Redesigning a nanobody against a DUF3783 domain-containing protein

The target is a DUF3783 domain-containing protein from Clostridiaceae.

Target sequence: MSRRSIIVFGFNDVEKSKLKAIANKYRSETIIIENNMMNLKMEEIVHGLKLNKSMIEGKKENLINEKVILFNDFKEEDLNKIIGDIRVCKDLNCILAVVTPTSINWTFEYLVYHLIEEREWFKNNNQ

Starting nanobody, numbered sequentially along its chain: DVQLVESGGGLVQPGGSLRLSCAASGDTSIVDTTGWYRQAPGKQRELVATIASNGTTNYADSVKGRFTISRDNAKNTVYLQMNSLRPEDTAVYYCNAYVGIIIDYSKDYWGQGTLVTVSS

The predicted pose of the binder on its target:
């Protein structure tokens, strides 16, 4: 079974509830990343390793101040629609990115730093 | 921008081999995935093989065991070694680069294609 999911980080409880509601419209799971999950590989995250409650006590080691939504296994049509729904909600402004065959093998932390660098690269080269 | 130039296509007999090359130039540092697609006359373009920036490869079932994708980072070139070619492999082969993974910045780049004809 192909498993469709959004992976979300940096949101408060109200925002998480909105994201879950939006994702449910597309029959998508919502996977919430907490600070103690930063060292998990994206492959582990998207395959539902819920045992990530393994009590990893690293939440203060990664003070990333970003809101991130990652899309996993969305077809292009549905991807465009869910992005539209998210963008209607101004409080959900964040980095929107896809999980790829490359990034599936990265840790969540590495992926987020990569996104920050990619954003900066495009800002500097989009003139 | 990324520019992709394919080469290595041609006419080959069934059972033969060809090696396609895709030379990349431009802003190649942010390429996430490079791949080969093919389109036979009257058919939709289909994925053949991909290689991610970390070296992970993926293949269509129809080519597994016969085709190998590889990369030479020094030359910014991706190769498709095609062995045991069959008439049904006849198609225009396109190189593709997927650049960036942030939604607003990500983009697909395509080469012009190179024709592979497999016939006796």
């Amino acid at each position: 079974m192909s498993r469709r999911s959004i992976i979300v980080f940096g949101f408060n409880d109200v925002e998480k509830s909105k994201l879950k509601a939006i994702a449910n419209k597309y029959r998508s799971e919502t996977i919430i990343i907490e600070n103690n999950m930063m060292n998990l590989k994206m492959e582990e995250i998207v395959h539902g390793l819920k045992l990530n409650k393994s009590m990893i006590e690293g939440k203060k080691e990664n003070l990333i101040n970003e809101k991130v939504i990652l899309f996993n296994d969305f077809k292009e049509e549905d991807l465009n629609k869910i992005i539209g729904d998210i963008r209607v909600c101004k409080d959900l402004n964040c980095i929107l990115a896809v999980v790829t065959p490359t990034s599936i093998n990265w840790t969540f932390e590495y992926l987020v730093y990569h996104l920050i660098e990619e954003r900066e690269w495009f800002k500097n080269n989009n003139q | 921008d990324v520019q992709l130039v394919e080469s290595g296509g041609g006419l080959v007999q069934p059972g033969g081999s060809l090696r396609l090359s895709c030379a990349a130039s431009g802003d190649t540092s942010i390429v996430d995935t490079t791949g080969w697609y093919r389109q036979a006359p009257g058919k939709q373009r289909e994925l053949v093989a991909t290689i991610a920036s970390n070296g992970t490869t993926n293949y269509a079932d129809s080519v597994k065991g016969r085709f190998t994708i590889s990369r030479d980072n020094a030359k910014n070139t991706v190769y498709l070694q095609m062995n045991s070619l069959r008439p049904e492999d006849t198609a225009v082969y396109y190189c593709n680069a997927y650049v960036g993974i942030i939604i607003d910045y990500s983009k697909d780049y395509w080469g012009q294609g190179t024709l592979v004809t497999v016939s006796s």

Every structure and outcome here is a computed prediction, and none comes from measurement.

With I102F and Y105P, the modelled complex seems far more loosely bound than with the starting nanobody, which remains the baseline. In the binder's CDR3 loop, Ile102 rests against the target's Ile95, Leu115, Glu118 and Arg119, and Tyr105 against target Arg119 and Phe122. The new design cannot be placed reliably on the target. A bulky ring or a backbone-restricting proline could each disturb the loop.

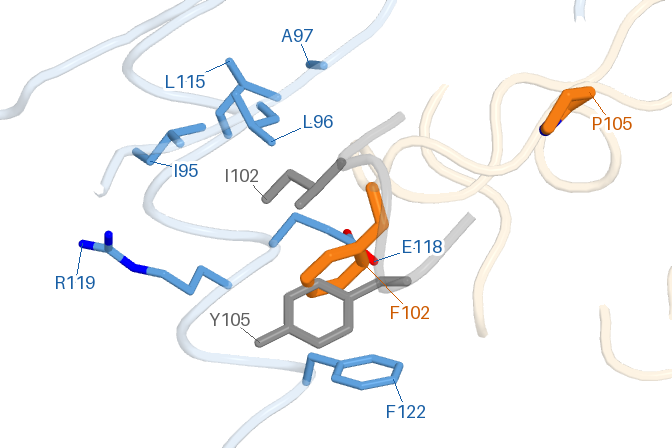
I102F and Y105P near target Ile95, Leu115, Arg119 and Phe122, with old side chains gray, new ones orange and target residues blue. Here and below, any dashes link polar atoms that lie close in one sampled model; the description keeps to bonds found in a majority of the models.

Two replacements are made in the binder, I30V and V99P, and the predicted outcome is a steep decline in binding. Ile30 in CDR1 lies against the target's Trp121 and Phe122, while Val99 in CDR3 only grazes that phenylalanine. No dependable structure emerges. Valine may give up useful reach, or proline may distort CDR3, but their effects cannot be separated.

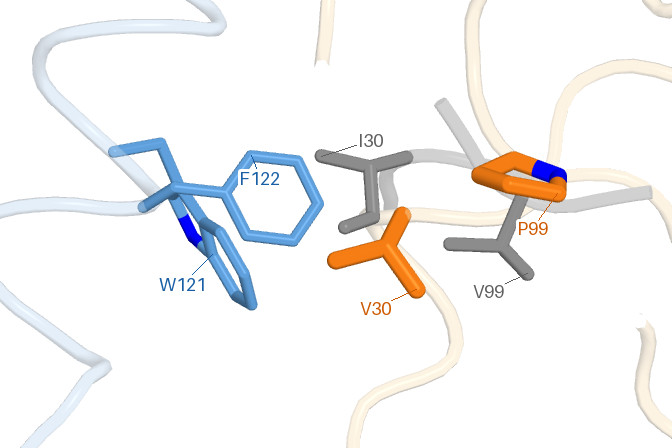
I30V and V99P, overlaid on the baseline's pose, beside target Trp121 and Phe122.

Binding after I102T is predicted to be weaker. The new contacts are uncertain, but threonine is smaller and more polar than isoleucine, so it probably suits the greasy surface of target Ile95 and Leu115 less well.

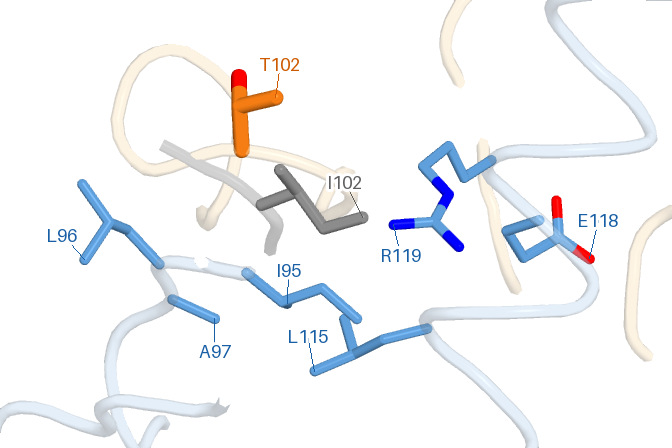
I102T among target Ile95, Leu115, Glu118 and Arg119.

What D27M and I101V do together is reduce predicted binding. The binder's Asp27 touches target Trp121. Its Ile101 fits against target Thr100, His114 and Leu115, with backbone hydrogen bonds to Val98 and Glu118. Valine might underfill that space, though the design has no trustworthy pose and the methionine may also contribute.

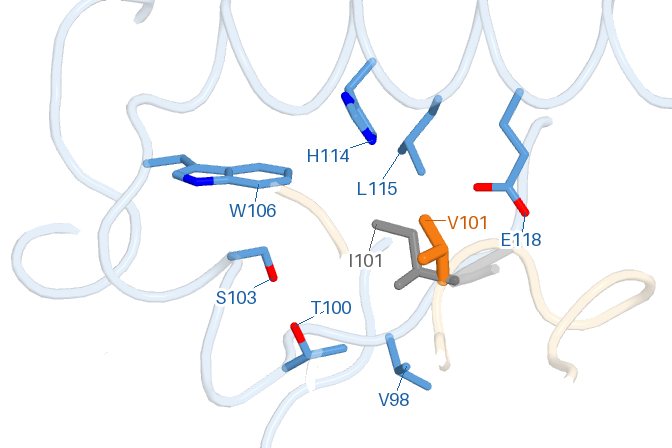
I101V near target Val98, Thr100, His114 and Leu115.

The design carrying I30L and I101E is a weaker predicted binder than the baseline, and its position on the target is unresolved. Leucine keeps binder position 30 hydrophobic, whereas glutamate brings a charge to where isoleucine meets target Leu115, close to the acidic Glu118. That charge is a plausible cost, although it is not tested alone.

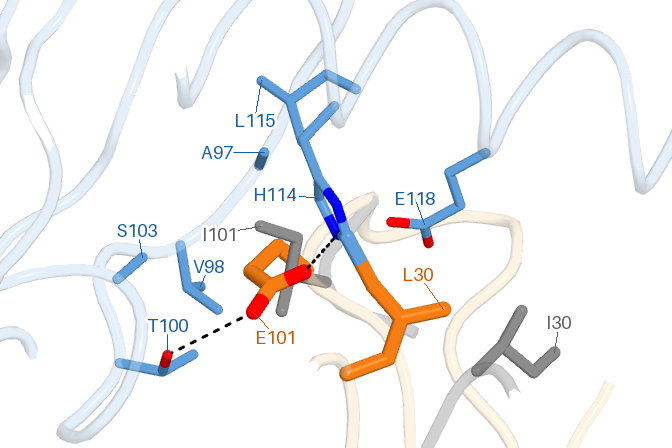
I101E and I30L with target Thr100, His114, Leu115 and Glu118.

With D104Y, the complex is expected to be more loosely bound. The binder's Asp104 forms a salt bridge with target Arg87. Where tyrosine would settle is unclear, but it has no negative charge to offer the arginine, and its ring may be hard to accommodate.

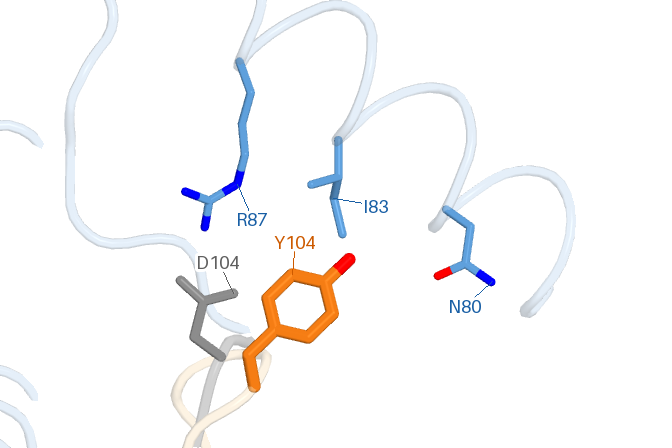
D104Y beside target Asn80, Ile83 and Arg87.

The replacement I102W is made, and the computed outcome is a decline in binding. No reliable arrangement shows the tryptophan's contacts. Since both a smaller polar residue and a much larger aromatic one fare worse, the site between target Ile95 and Leu115 seems to prefer a medium-sized hydrophobic side chain.

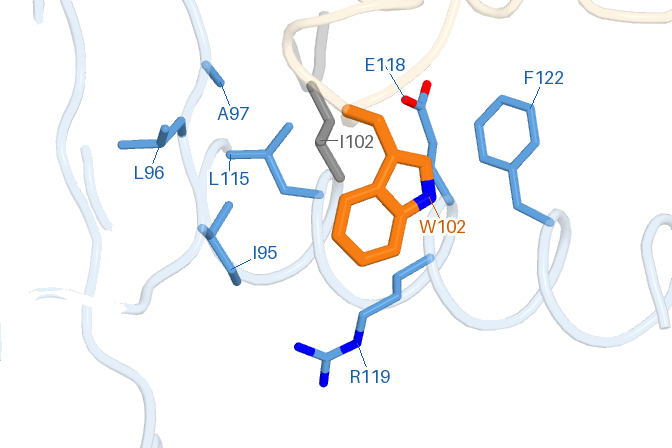
I102W among target Ile95, Leu115, Arg119 and Phe122.

Predicted binding after V99L and I103L is weaker. The binder's Val99 has little contact with the target, but its Ile103 nestles against target Ile83, Leu96 and Ala97 and pairs its backbone with that of Leu96. Both replacements remain hydrophobic, which suggests a problem of shape, though the model is too uncertain to locate it.

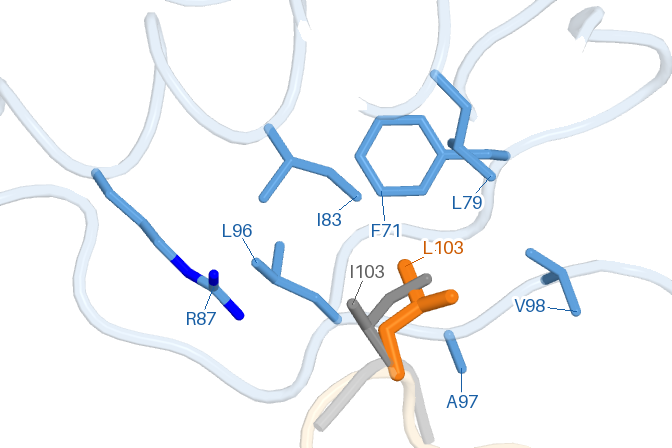
I103L near target Leu79, Ile83, Leu96 and Ala97.

The I103M design is about level with the baseline in predicted binding. Methionine keeps the contacts with target Ile83 and Leu96, including the backbone hydrogen bond, and trades Ala97 for Leu79. Binder Ile101 also gains packing against target Val98. A flexible hydrophobic chain apparently fits here without a net advantage, so Ile103 stays.

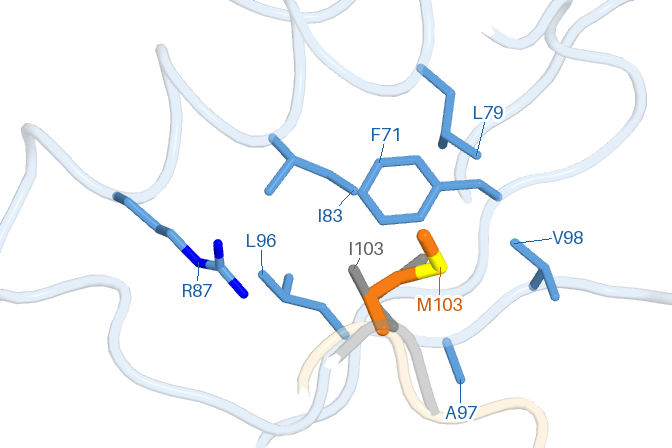
I103M near target Leu79, Ile83, Leu96 and Val98.

What I30Y does is boost predicted binding. Isoleucine touches target Trp121 and Phe122, whereas tyrosine keeps Trp121, gives up Phe122 and reaches His114 and Glu118. Its long, flat side chain probably covers more of this helix face, and a ring with a polar tip suits the mix of aromatic and polar neighbors. This design becomes the baseline.

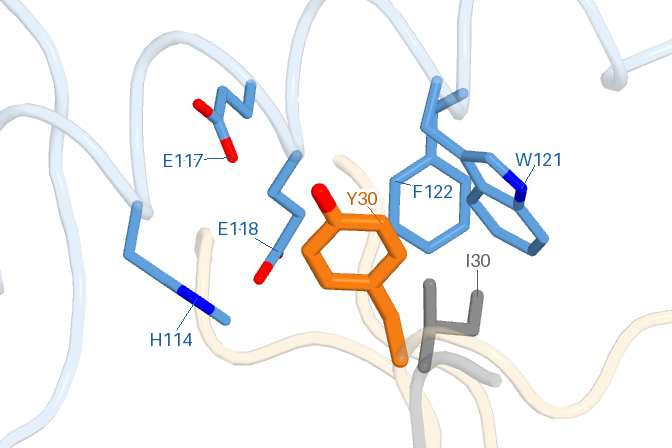
I30Y beside target His114, Glu118, Trp121 and Phe122.

With S53H and Y105N added, the modelled complex seems more tightly bound. In CDR2, Ser53 hydrogen-bonds to target Thr102, and histidine bonds to it through the backbone while also leaning against it. At binder position 105, asparagine loses tyrosine's contact with target Arg119, keeps Phe122 and adds a hydrogen bond to Glu118, a natural partner for an amide. Binder Tyr30 now reaches target Phe122 too. Either replacement could account for the gain, and both join the baseline.

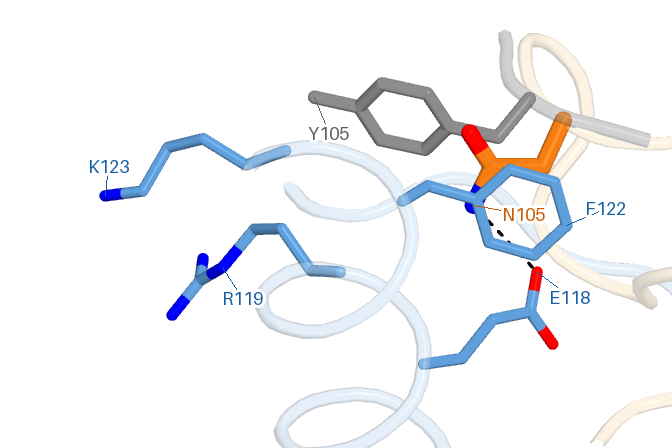
Y105N near target Glu118, Arg119 and Phe122.

The binder receives N54S and I102N, and the outcome is a large predicted decline. Its Asn54 only skims the target, while serine makes hydrogen bonds with target Pro101 and Thr102. At binder position 102, however, asparagine packs against target Leu115 alone, no longer against Ile95, Glu118 or Arg119. The hydrogen bonds from binder Ile101 to target Val98 and from binder Asn105 to target Glu118 also vanish. A loosened CDR3 likely outweighs anything gained in CDR2, in keeping with I102T.

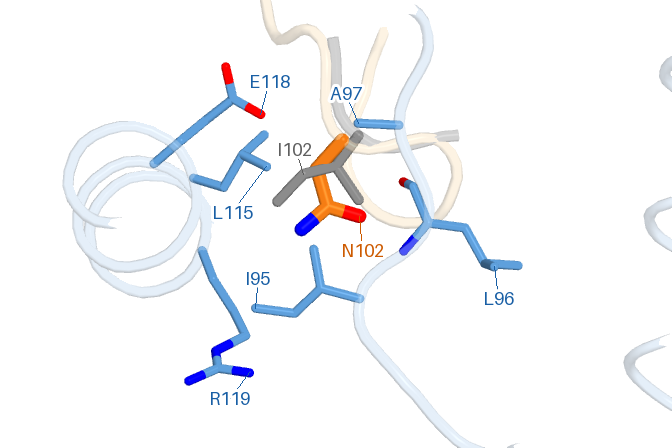
I102N among target Ile95, Leu115, Glu118 and Arg119.

Binding after Y98R is computed to be weaker. The binder's Tyr98 lightly brushes target Val98 and Thr100, and arginine finds no lasting contact. So small a change in contacts does not fully explain the result, and the ring may also help support CDR3.

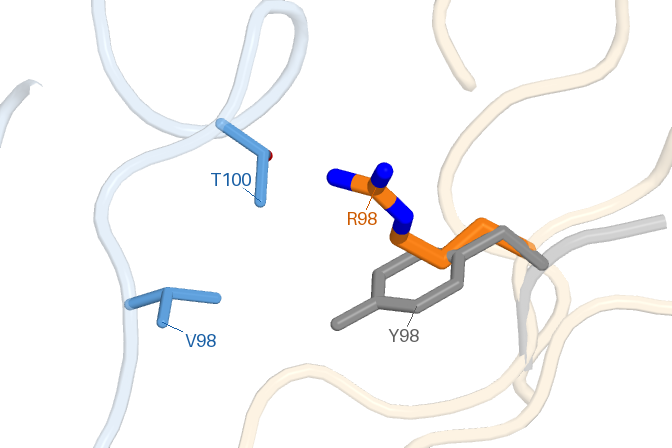
Y98R beside target Val98 and Thr100.

What N54P and D104E do, taken together, is strengthen predicted binding. Proline at binder position 54 retains only a faint touch on the target's Asn105. Glutamate at binder position 104 merely grazes target Arg87, so the salt bridge is lost, while binder Tyr98 settles against target Val98. These contacts do not readily explain the gain, though proline might steady CDR2. Both replacements are carried into the baseline.

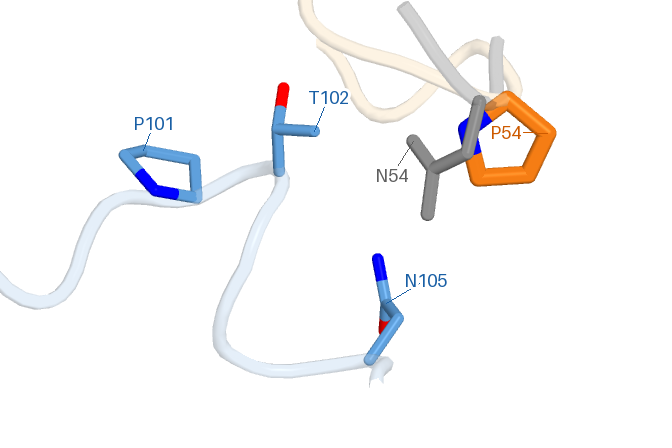
N54P near target Pro101, Thr102 and Asn105.

The design with T56I and S106I is expected to bind more weakly than the baseline. Binder position 56 stays at the fringe of the interface. Binder Ser106 has no steady partner, whereas isoleucine there meets target Val98, and binder Tyr98 loses its hold on that valine. The new contact may simply displace a more useful one.

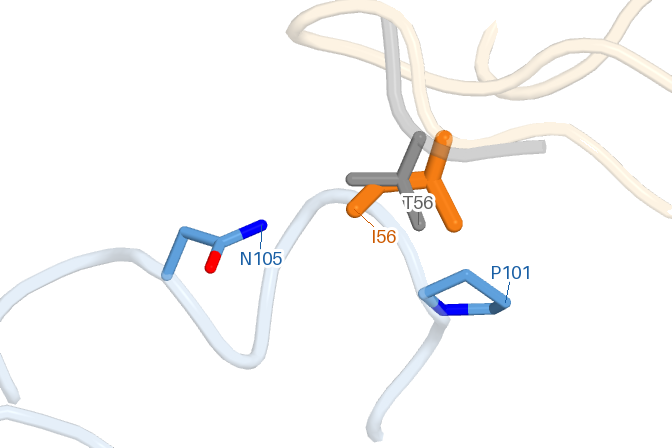
T56I beside target Pro101 and Asn105.

With D27I and G100K, the complex is predicted to be far more loosely bound, and no convincing pose is found. In the baseline, binder Asp27 touches target Trp121 and hydrogen-bonds to Gln127, while binder Gly100 sits just within reach of target Glu118. An isoleucine side chain cannot form hydrogen bonds, and lysine may crowd CDR3 or prevent a shape that needs glycine. Either could be responsible.

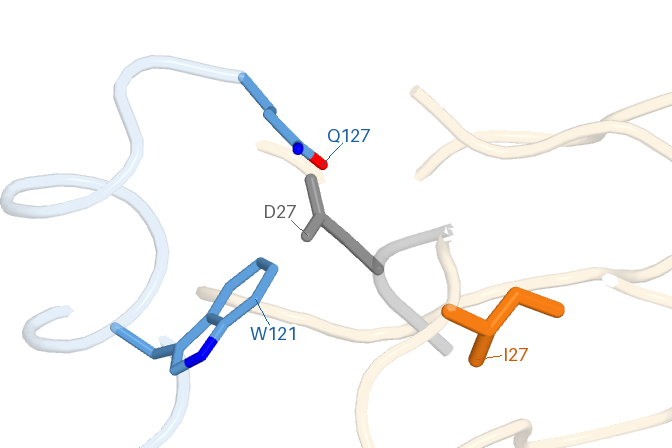
D27I, overlaid on the baseline's pose, beside target Trp121 and Gln127.

The replacement I101Y is made, and predicted binding falls sharply. Tyrosine keeps the contact with target His114 and the backbone bond to Glu118, and it reaches Thr102, Ser103 and Trp106. It gives up packing with target Thr100 and Leu115, along with the backbone pairing to Val98, and contacts shift in all three binder loops. The ring seems too large for isoleucine's place, and its new contacts apparently do not make up for those lost.

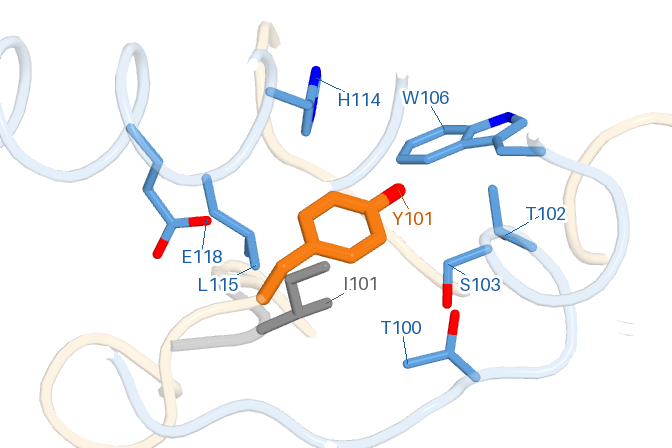
I101Y among target Thr100, Ser103, Trp106, His114 and Leu115.

The best design overall carries I30Y, S53H, N54P, D104E and Y105N. It is predicted to bind far better than the starting nanobody, and its interface is modelled with confidence.

Final sequence: DVQLVESGGGLVQPGGSLRLSCAASGDTSYVDTTGWYRQAPGKQRELVATIAHPGTTNYADSVKGRFTISRDNAKNTVYLQMNSLRPEDTAVYYCNAYVGIIIENSKDYWGQGTLVTVSS

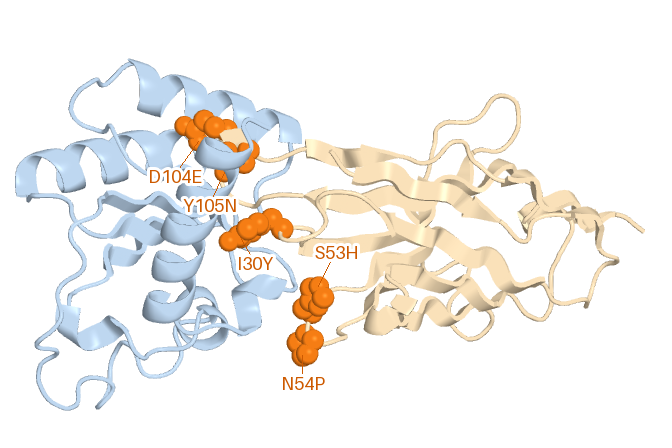
The whole final complex, with the target pale blue, the binder pale orange and side chains that differ from the start as orange spheres.

Against this target, the predictions favor a hydrophobic CDR3 core of Ile101, Ile102 and Ile103. Its backbone pairs with the target strand at Leu96 and Val98, and its side chains cover target Ile83, Ile95, His114 and Leu115. Isoleucine fares best among the residues tried at binder positions 101 and 102, while position 103 also accepts methionine.

The predicted gains come from around that core. The clearest is tyrosine at binder position 30, lying along the target helix from His114 to Phe122. Binder His53 by target Thr102 and binder Asn105 bonded to target Glu118 are favored as a pair, as are the binder's Pro54 and Glu104. Binder Tyr98 is worth keeping, and position 104 does well with an acidic residue even without a firm salt bridge.

The predictions argue against polar or bulky aromatic residues at binder positions 101 and 102, arginine at 98 and tyrosine at 104. More tentatively, since these come only in pairs, they discourage replacing the binder's Asp27, Val99 or Gly100, or putting proline at 105. They favor adding contacts at the edges only while the core's packing and backbone hydrogen bonds stay intact.